The target is a thioesterase domain-containing protein from Betaproteobacteria.

Target sequence: MNAMRLAQTLASNPFFQFAKLGTVNKNSEEHLRLGFDSFLKNHIGTLHAGALFTVAQADAHSNLVHALEQHNPGWKVATYTSQIFYERPAKGPVWVNTTAPTLDWEKRVAHTVSTLNSETDEPVAELHIEFRLTQGEL

Starting minibinder: SPIIVKLVRDADPGRARATVRGDFDIDDALYIFLAMFYFDYYFADSDEDRTATTVIRDDGTIDIEDETDRRRFRFRLR

Co-folded model of the target and the binder:
């Protein structure tokens, strides 16, 4: 359930509460939203790269953990490699969209792609993650 | 094991990327945010190619090396 996953993400870290992370409906789906508060801005008045990365990675990680809990119980995220591309300055609030995870069981990895989008749906950043999967106790 | 963040800015076309390796949990997300705060200051409007590496260790030590300006910072978040 997307709403419960998002609620767990928002409650999991005091920083997200102070960052005033919320949600927004886009395309009939609920998405994490990062607001445009002064403490989230850099010296030129755009959202910090670290804030953008942190929100997008939290959404991607939560999405994968939720999918594993639903469809592949006993599998967990071990390590990851991520790469984020900053395409435009974020001069206002952004919202996050993360793809459904792509699982490669031969390599025991999962892939996600997340986009951070402006209020006018212009891409601001794109995050790619490769997660290593490991089997926990069953 | 440490979280390693490598940040690269390509001056043409004025984009940046970061590569992050390590285990992720919510406490680590906060450390990554703090580490990238310093790089955002250097990269947000730079006209030059830039590279920096941050290592976030299990004991809470953070080492930041700006490879372009040859500057190093070390601090601890407990």
């Amino acid at each position: 359930m997307n709403a419960m996953r998002l609620a767990q993400t928002l409650a999991s870290n005091p920083f997200f509460q102070f960052a005033k992370l919320g949600t927004v409906n886009k395309n009939s789906e609920e998405h994490l939203r990062l607001g445009f508060d002064s403490f989230l801005k850099n010296h030129i008045g755009t959202l910090h790269a670290g804030a953008l990365f942190t929100v997008a990675q939290a959404d991607a990680h939560s999405n994968l953990v939720h999918a594993l809990e639903q469809h592949n119980p006993g599998w967990k995220v071990a390590t990851y490699t991520s790469q984020i591309f900053y395409e435009r300055p974020a001069k206002g609030p952004v919202w996050v969209n993360t793809t459904a995870p792509t699982l490669d069981w031969e390599k025991r990895v999962a892939h996600t792609v997340s986009t951070l989008n402006s209020e006018t749906d212009e891409p601001v950043a794109e995050l790619h993650i490769e997660f290593r999967l490991t089997q926990g106790e069953l | 094991s440490p979280i390693i963040v490598k940040l690269v800015r390509d001056a043409d076309p004025g984009r940046a990327r970061a590569t992050v390796r390590g285990d992720f949990d919510i406490d680590d997300a906060l450390y990554i945010f703090l580490a990238m705060f310093y790089f955002d200051y250097y990269f947000a409007d730079s006209d030059e190619d830039r590279t920096a590496t941050t290592v976030i260790r299990d004991d809470g030590t953070i080492d930041i090396e700006d490879e372009t300006d040859r500057r190093r910072f070390r601090f601890r978040l407990r």

All structures and binding outcomes here are computed by a model rather than measured.

Problem: Do the binder swaps F24->G and F33->L confer improved predicted recognition of the target?

Solution: No; predicted recognition is about the same, and the start remains the incumbent, the design each round builds on. In a binder loop, G24 gives up the ring's packing against target Q57, A58 and Y80. In the first helix, L33 keeps target G50 but trades F15 and A51 for F18. The contacts do not explain why this costs so little.

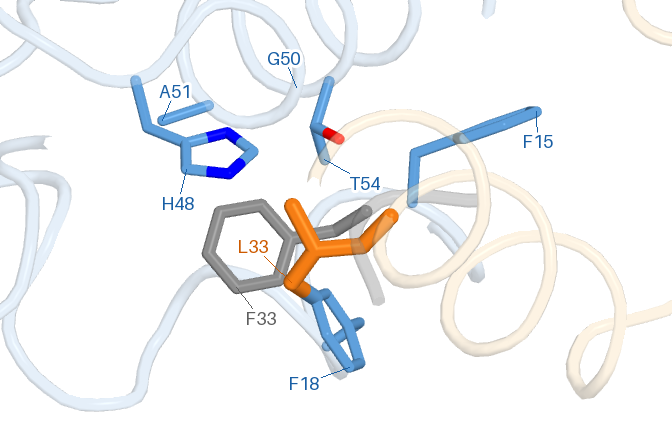
F33->L near target F15, F18, G50 and A51, with the old side chain gray, the new one orange and target residues blue. These views use one predicted model apiece and draw its polar contacts as dashes; the description keeps to bonds found in a majority of the models.

Problem: What is the expected binding outcome of R15->H and A29->L?

Solution: Probably improved binding, and both swaps are kept. Helix residue A29 only grazed target T54, whereas leucine reaches T54, Q57 and A58. This added packing plausibly outweighs the loss on the binder's second strand, where H15 lacks arginine's salt bridge to target E87.

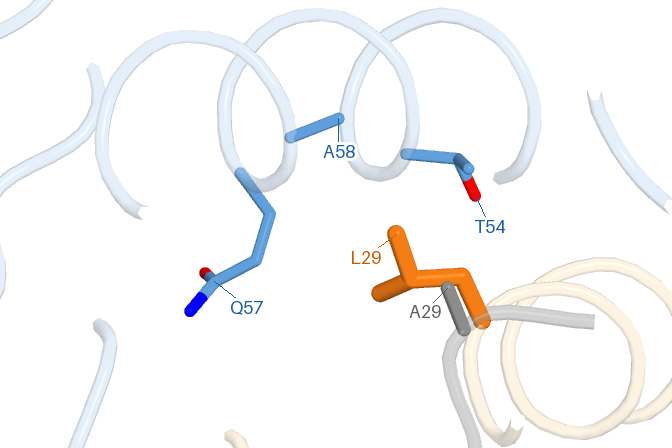
A29->L beside target T54, Q57 and A58.

Problem: Is D27->L with L29->M predicted to be deleterious to binding?

Solution: Yes, deleterious in the model, so the incumbent stays. Helix residue D27 hydrogen-bonded to target N13, which a leucine side chain cannot do. Binder M29 keeps target T54 and Q57 but loses A58. Either loss could be responsible.

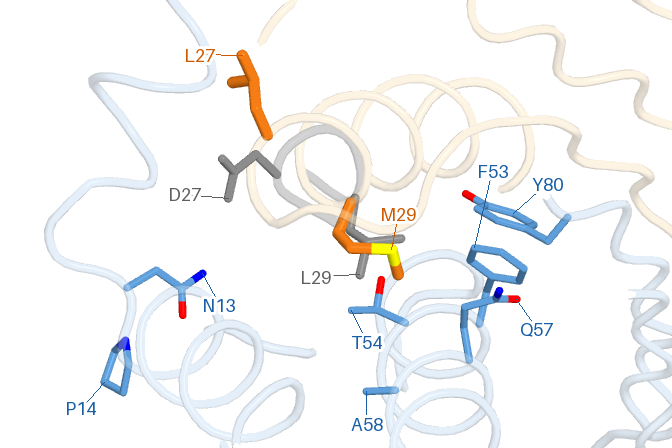
L29->M and D27->L with target N13, T54, Q57 and A58.

Problem: Do R17->V, A18->Y and D45->Y improve modelled recognition?

Solution: No, modelled recognition worsens greatly, and the swaps are dropped. The variant cannot be placed reliably on the target. Binder A18 paired backbone to backbone with target I84, R17 rested on target F85, and loop residue D45 skimmed target I44. A bulky tyrosine at 18 may obstruct the strand pairing, though this round does not isolate it.

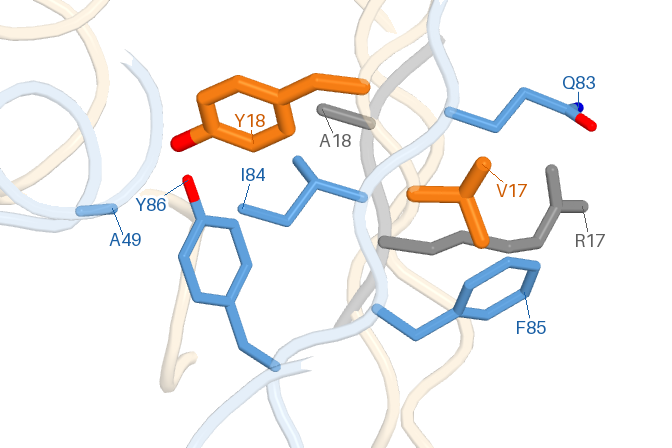
A18->Y and R17->V along target Q83, I84, F85 and Y86.

Problem: What binding outcome is expected from R17->V, F24->M and D40->F?

Solution: Probably unchanged binding, so nothing is carried forward. Binder V17 lies against target Q83 and F85, and flexible M24 adds target H61, V77 and F131 to its Y80 contact. In the helix, F40 forfeits aspartate's hydrogen bonds to target H48 and the A49 backbone but reaches Y86. New packing may offset the lost polar contacts.

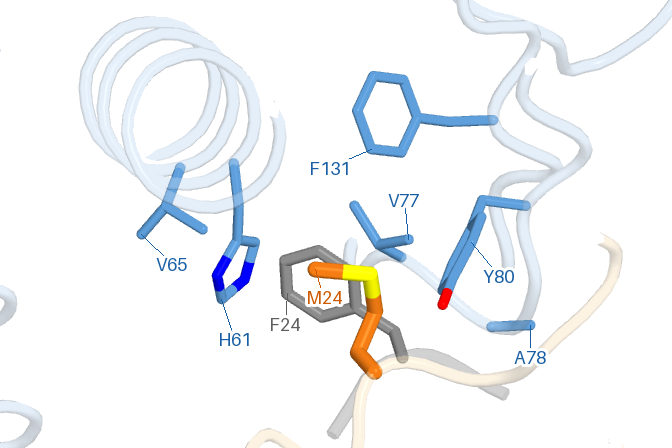
F24->M among target H61, V77, Y80 and F131.

Problem: Are R21->E and D40->Y deleterious to predicted binding?

Solution: Yes, predicted binding suffers, and neither is kept. Binder strand position 21 makes only glancing contact either way. Binder Y40 hydrogen-bonds to target N42 and T46 instead of H48 and the A49 backbone. Phenylalanine was tolerated without those original bonds, so their loss alone is an incomplete explanation.

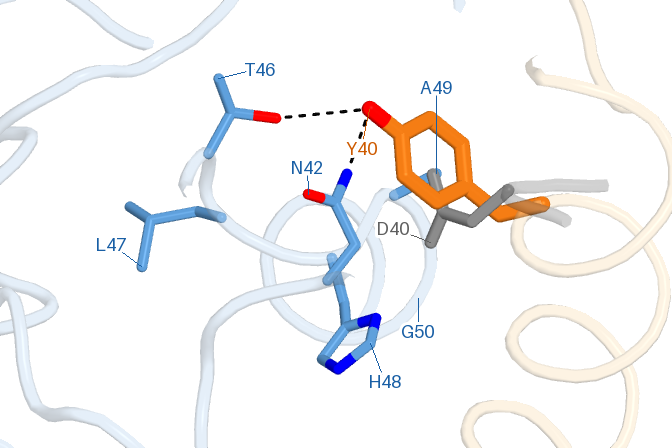
D40->Y near target N42, T46, H48 and A49.

Problem: Do V20->Y, F24->Y and Y41->N confer better predicted recognition?

Solution: No, predicted recognition is far worse, and the incumbent stands. No dependable bound structure emerges. Previously, binder V20 paired with the backbone of target S82 and sat against F53, where tyrosine may be too large. Binder F24 lay on target Y80 and binder Y41 brushed target H43, so those swaps could also contribute.

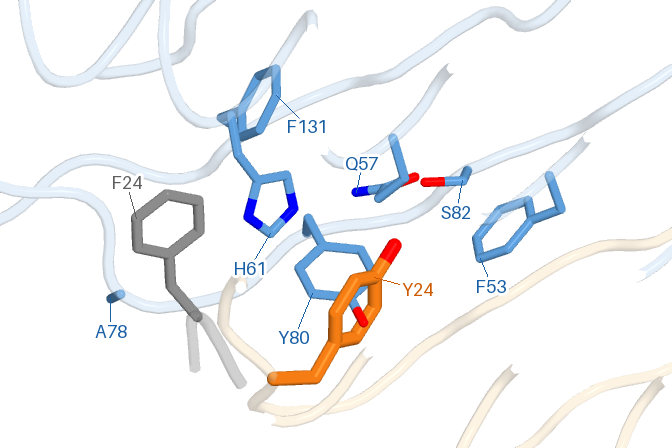
F24->Y, laid onto the earlier design's pose, with target F53, Q57, Y80 and S82.

Problem: What is the expected binding outcome of F24->Y and F33->Y?

Solution: Probably improved binding, giving a new incumbent. Binder Y24 retains ring packing on target Y80 and adds hydrogen bonds to Q57 and S82, as suits an aromatic side chain with a hydroxyl. Binder Y33 keeps target F15, G50 and A51 and adds H48. Either tyrosine may help, and the previous round's drop now looks more likely to come from its other swaps.

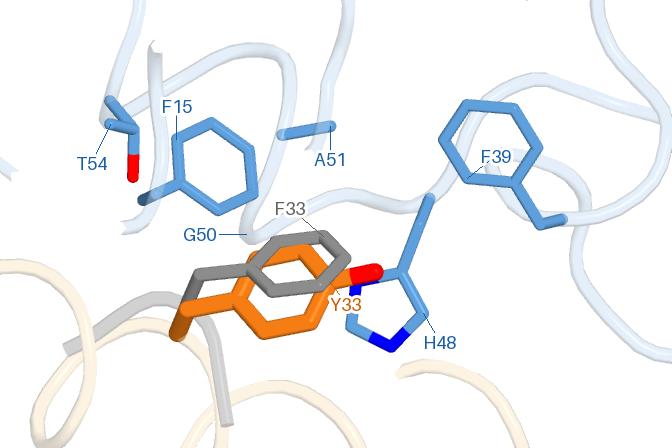
F33->Y against target F15, H48, G50 and A51.

Problem: Is the combination H15->R, I26->L, L30->K and M36->L deleterious to modelled binding?

Solution: No; it is predicted to be advantageous and is adopted whole. Binder R15 restores the salt bridge to target E87. In the helix, L26 moves from target H61 to Y80 and bonds through its backbone to N13. Binder K30 lies against target F15, where leucine had no lasting contact, while L36 preserves methionine's packing on target A49, G50 and F53. The credit cannot be divided.

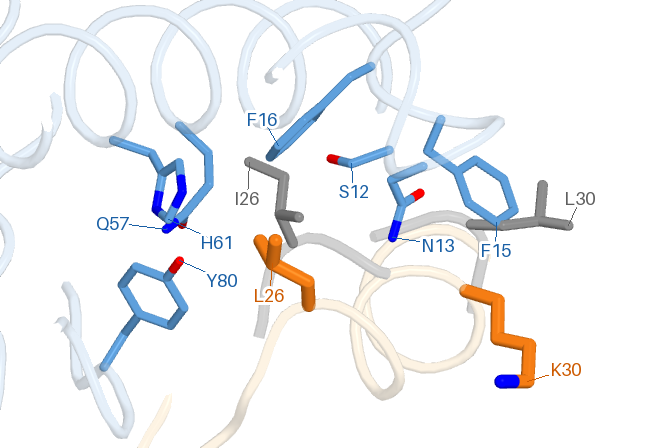
I26->L and L30->K with target N13, F15, H61 and Y80.

Problem: Do G22->F, D25->I and Y33->S improve computed recognition?

Solution: No, computed recognition falls sharply, and the swaps are discarded. The binder shifts and its strand pairing slips: F22, at a loop position, bonds to the backbone of target S82, and binder A18 pairs with target Y86 instead of I84. Small S33 hydrogen-bonds to target T54 but loses G50, while binder position 25 stays peripheral. The altered register is a plausible cause.

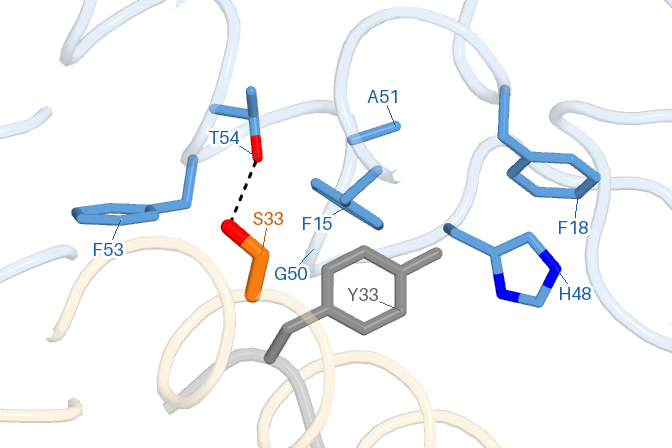
Y33->S near target F15, G50 and T54.

Problem: What binding outcome is expected from L29->F, F37->Y and D40->Y?

Solution: Probably much diminished binding, so the incumbent holds. Binder F29 trades target F16 for T54, and binder Y37 stays on target H48. Binder Y40 leaves target H48 and A49 for H43 and I44 and loses its hydrogen bond to N42. The binder moves, breaking its D23 salt bridge to target R132. Together, these larger helix side chains may crowd the interface.

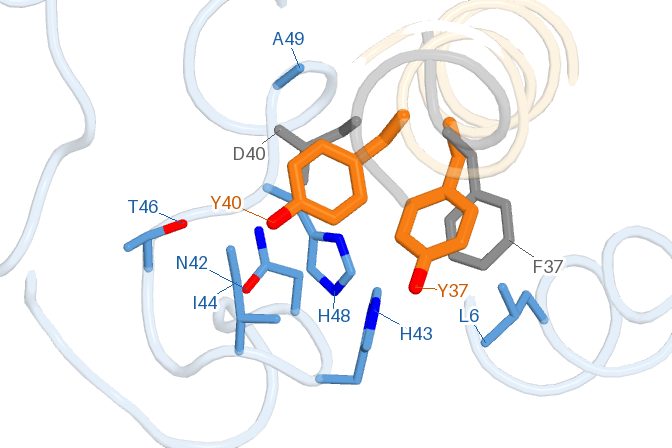
D40->Y and F37->Y beside target N42, H43, I44 and H48.

Problem: Are L29->A and F37->K predicted to harm binding?

Solution: No, they are about neutral in the model and are not kept. Binder K37 rests on target H48 as phenylalanine did, while A29 touches target F15 instead of F16 and Q57. Binder Y33 gains a hydrogen bond to target H48, but Y24 loses its bond to target Q57. Gains and losses may cancel.

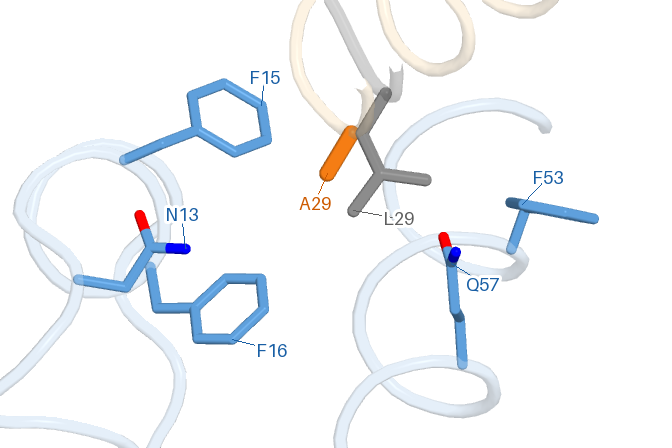
L29->A among target F15, F16 and Q57.

Problem: Do the binder swaps F37->K and T54->A confer improved predicted recognition?

Solution: Yes, predicted recognition improves, and both are retained. Binder K37 again lies on target H48, and the hydrogen bond from binder Y33 to that histidine reappears. Binder Y41 also bonds to the backbone of target K41. Binder position 54, on the third strand, makes no stable contact. Lysine may help when L29 is preserved, although an indirect effect of A54 remains possible.

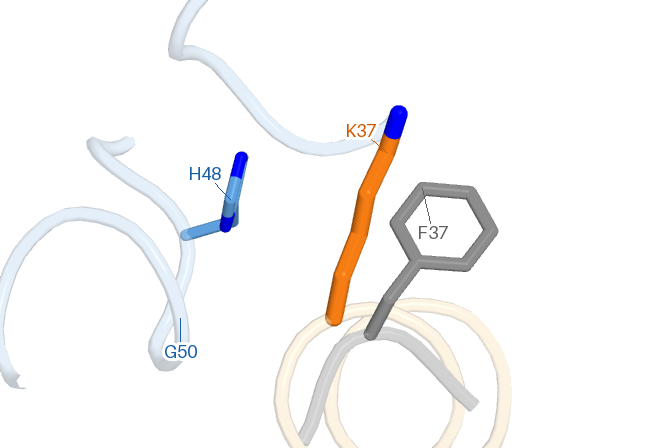
F37->K next to target H48 and G50.

Problem: What is the expected binding outcome of R9->F, L34->F and R70->G?

Solution: Probably improved binding, and all three join the incumbent. Helix residue F34 reaches target F18, an aromatic partner that leucine did not hold. Binder strand positions 9 and 70 have no consistent target contact before or after. The new ring packing is the likeliest explanation, but it is not tested alone.

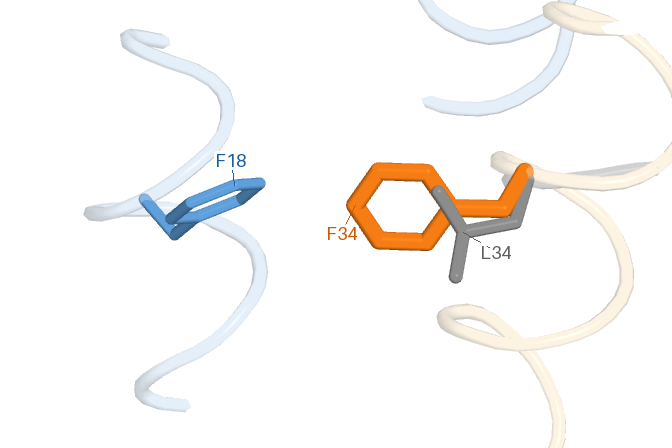
L34->F beside target F18.

Problem: Is L26->N with K30->F deleterious to computed binding?

Solution: Yes, computed binding weakens, and the pair is set aside. Polar N26 only skims target H61 and Y80, where leucine packed. Binder F30 keeps lysine's contact with target F15, but binder F34 loses target F18. Reduced hydrophobic packing may account for the decline.

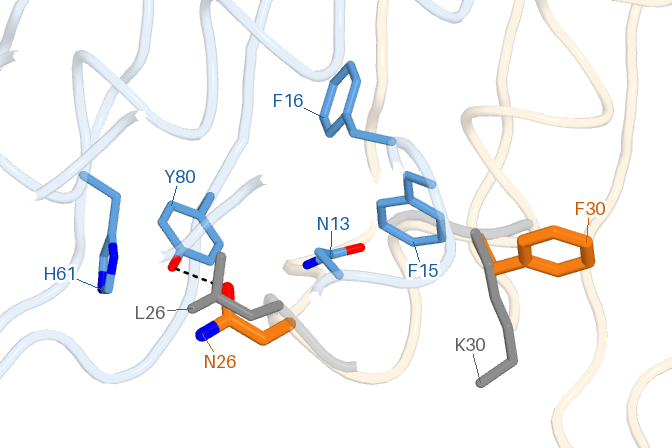
L26->N and K30->F with target F15, H61 and Y80.

Problem: Do Y24->M, L26->Q, L36->F and Y41->F improve modelled recognition?

Solution: No, modelled recognition worsens greatly, and none is kept. Binder M24 finds target H61, V77 and F131 but surrenders the hydrogen bonds to Q57 and S82. Binder Q26 loses leucine's packing, and F41, lacking a hydroxyl, loses the bond to target K41. Binder F36 adds target Y86, apparently too little compensation.

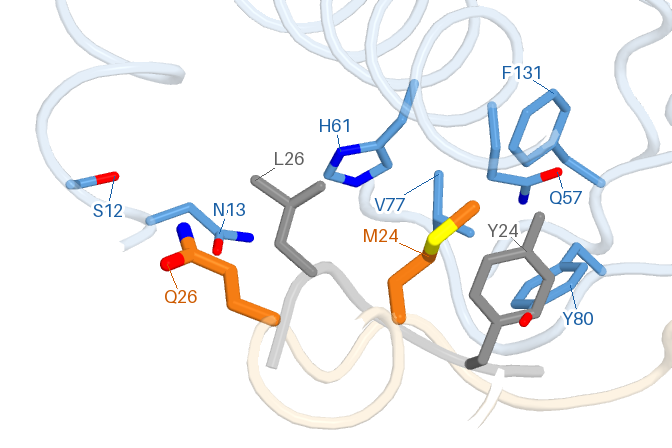
Y24->M and L26->Q, with the old binder laid onto the new pose, near target N13, Q57, H61 and Y80.

Problem: What binding outcome is expected from Y24->N, Y33->L, F34->M and L36->W?

Solution: Probably much diminished binding, leaving the incumbent in place. Binder N24 loses tyrosine's packing and hydrogen bonds, L33 loses target H48, and M34 lets go of target F18. Bulky W36 adds target H48 and Y86, but the binder shifts and its R15 salt bridge breaks. Lost rings and crowding could both contribute.

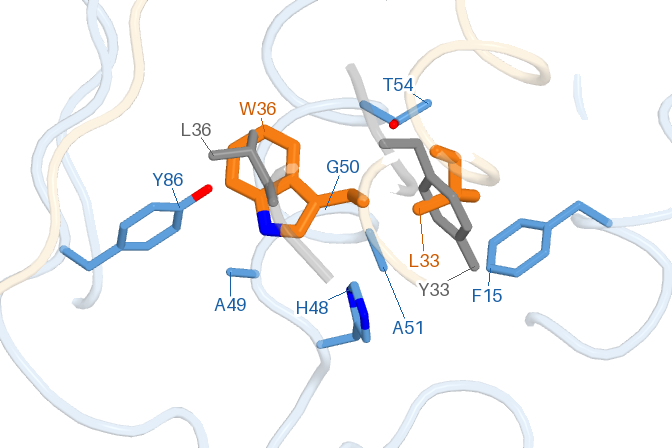
Y33->L and L36->W near target F15, H48, G50 and Y86.

Problem: Are G14->R and Y41->R deleterious to predicted binding?

Solution: No, they are predicted to be roughly neutral, and the incumbent is unchanged. Strand residue R14 merely brushes target E87. Binder R41 gives up tyrosine's bond to target K41 and its packing on N42 and H43, suggesting that these contacts are dispensable.

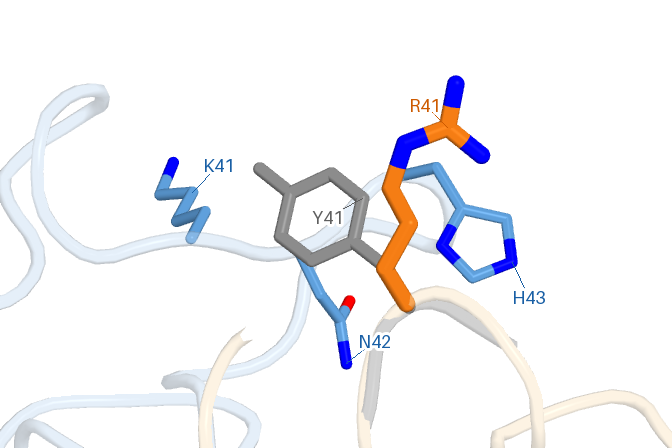
Y41->R beside target K41, N42 and H43.

The overall best design, predicted to bind far better than the start, is: SPIIVKLVFDADPGRARATVRGDYDLDDLKYIYFALKYFDYYFADSDEDRTATAVIRDDGTIDIEDETDGRRFRFRLR

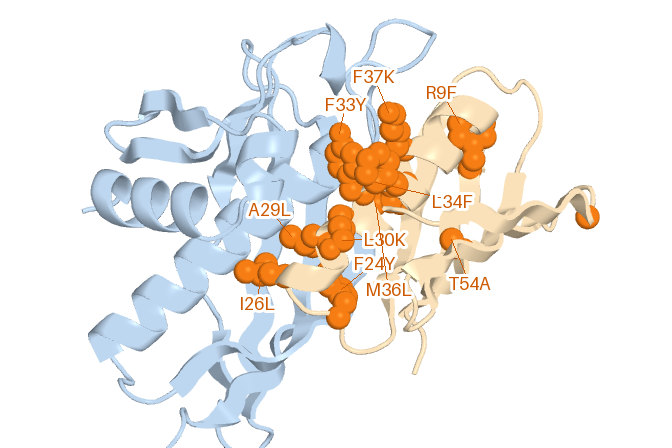
The whole final complex, with the target pale blue, the binder pale orange and side chains that differ from the start as orange spheres.

The predictions favor a binder strand that pairs with the backbone of target S82, I84 and Y86, using compact residues such as V20, A18 and A16. Salt bridges flank it, from binder R15 to target E87 and from binder D23 to target R132. At binder loop position 24, they favor tyrosine, which packs against target Y80 while hydrogen-bonding to Q57 and S82.

Along the binder helix, the favored pattern is leucine at 26, 29 and 36, covering target Y80, F16 and F53 respectively, with aromatic Y33 on target F15 and H48 and aromatic F34 on target F18. The long lysines at 30 and 37 lie against target F15 and H48, and the short, polar D40 bonds to target N42 and the A49 backbone.

The predictions argue against large rings at binder positions 18, 20 and 22, tyrosine at 40, aromatic bulk at 29 or 36, and polar replacements for L26. Because the swaps always come in groups, each of these preferences is an inference.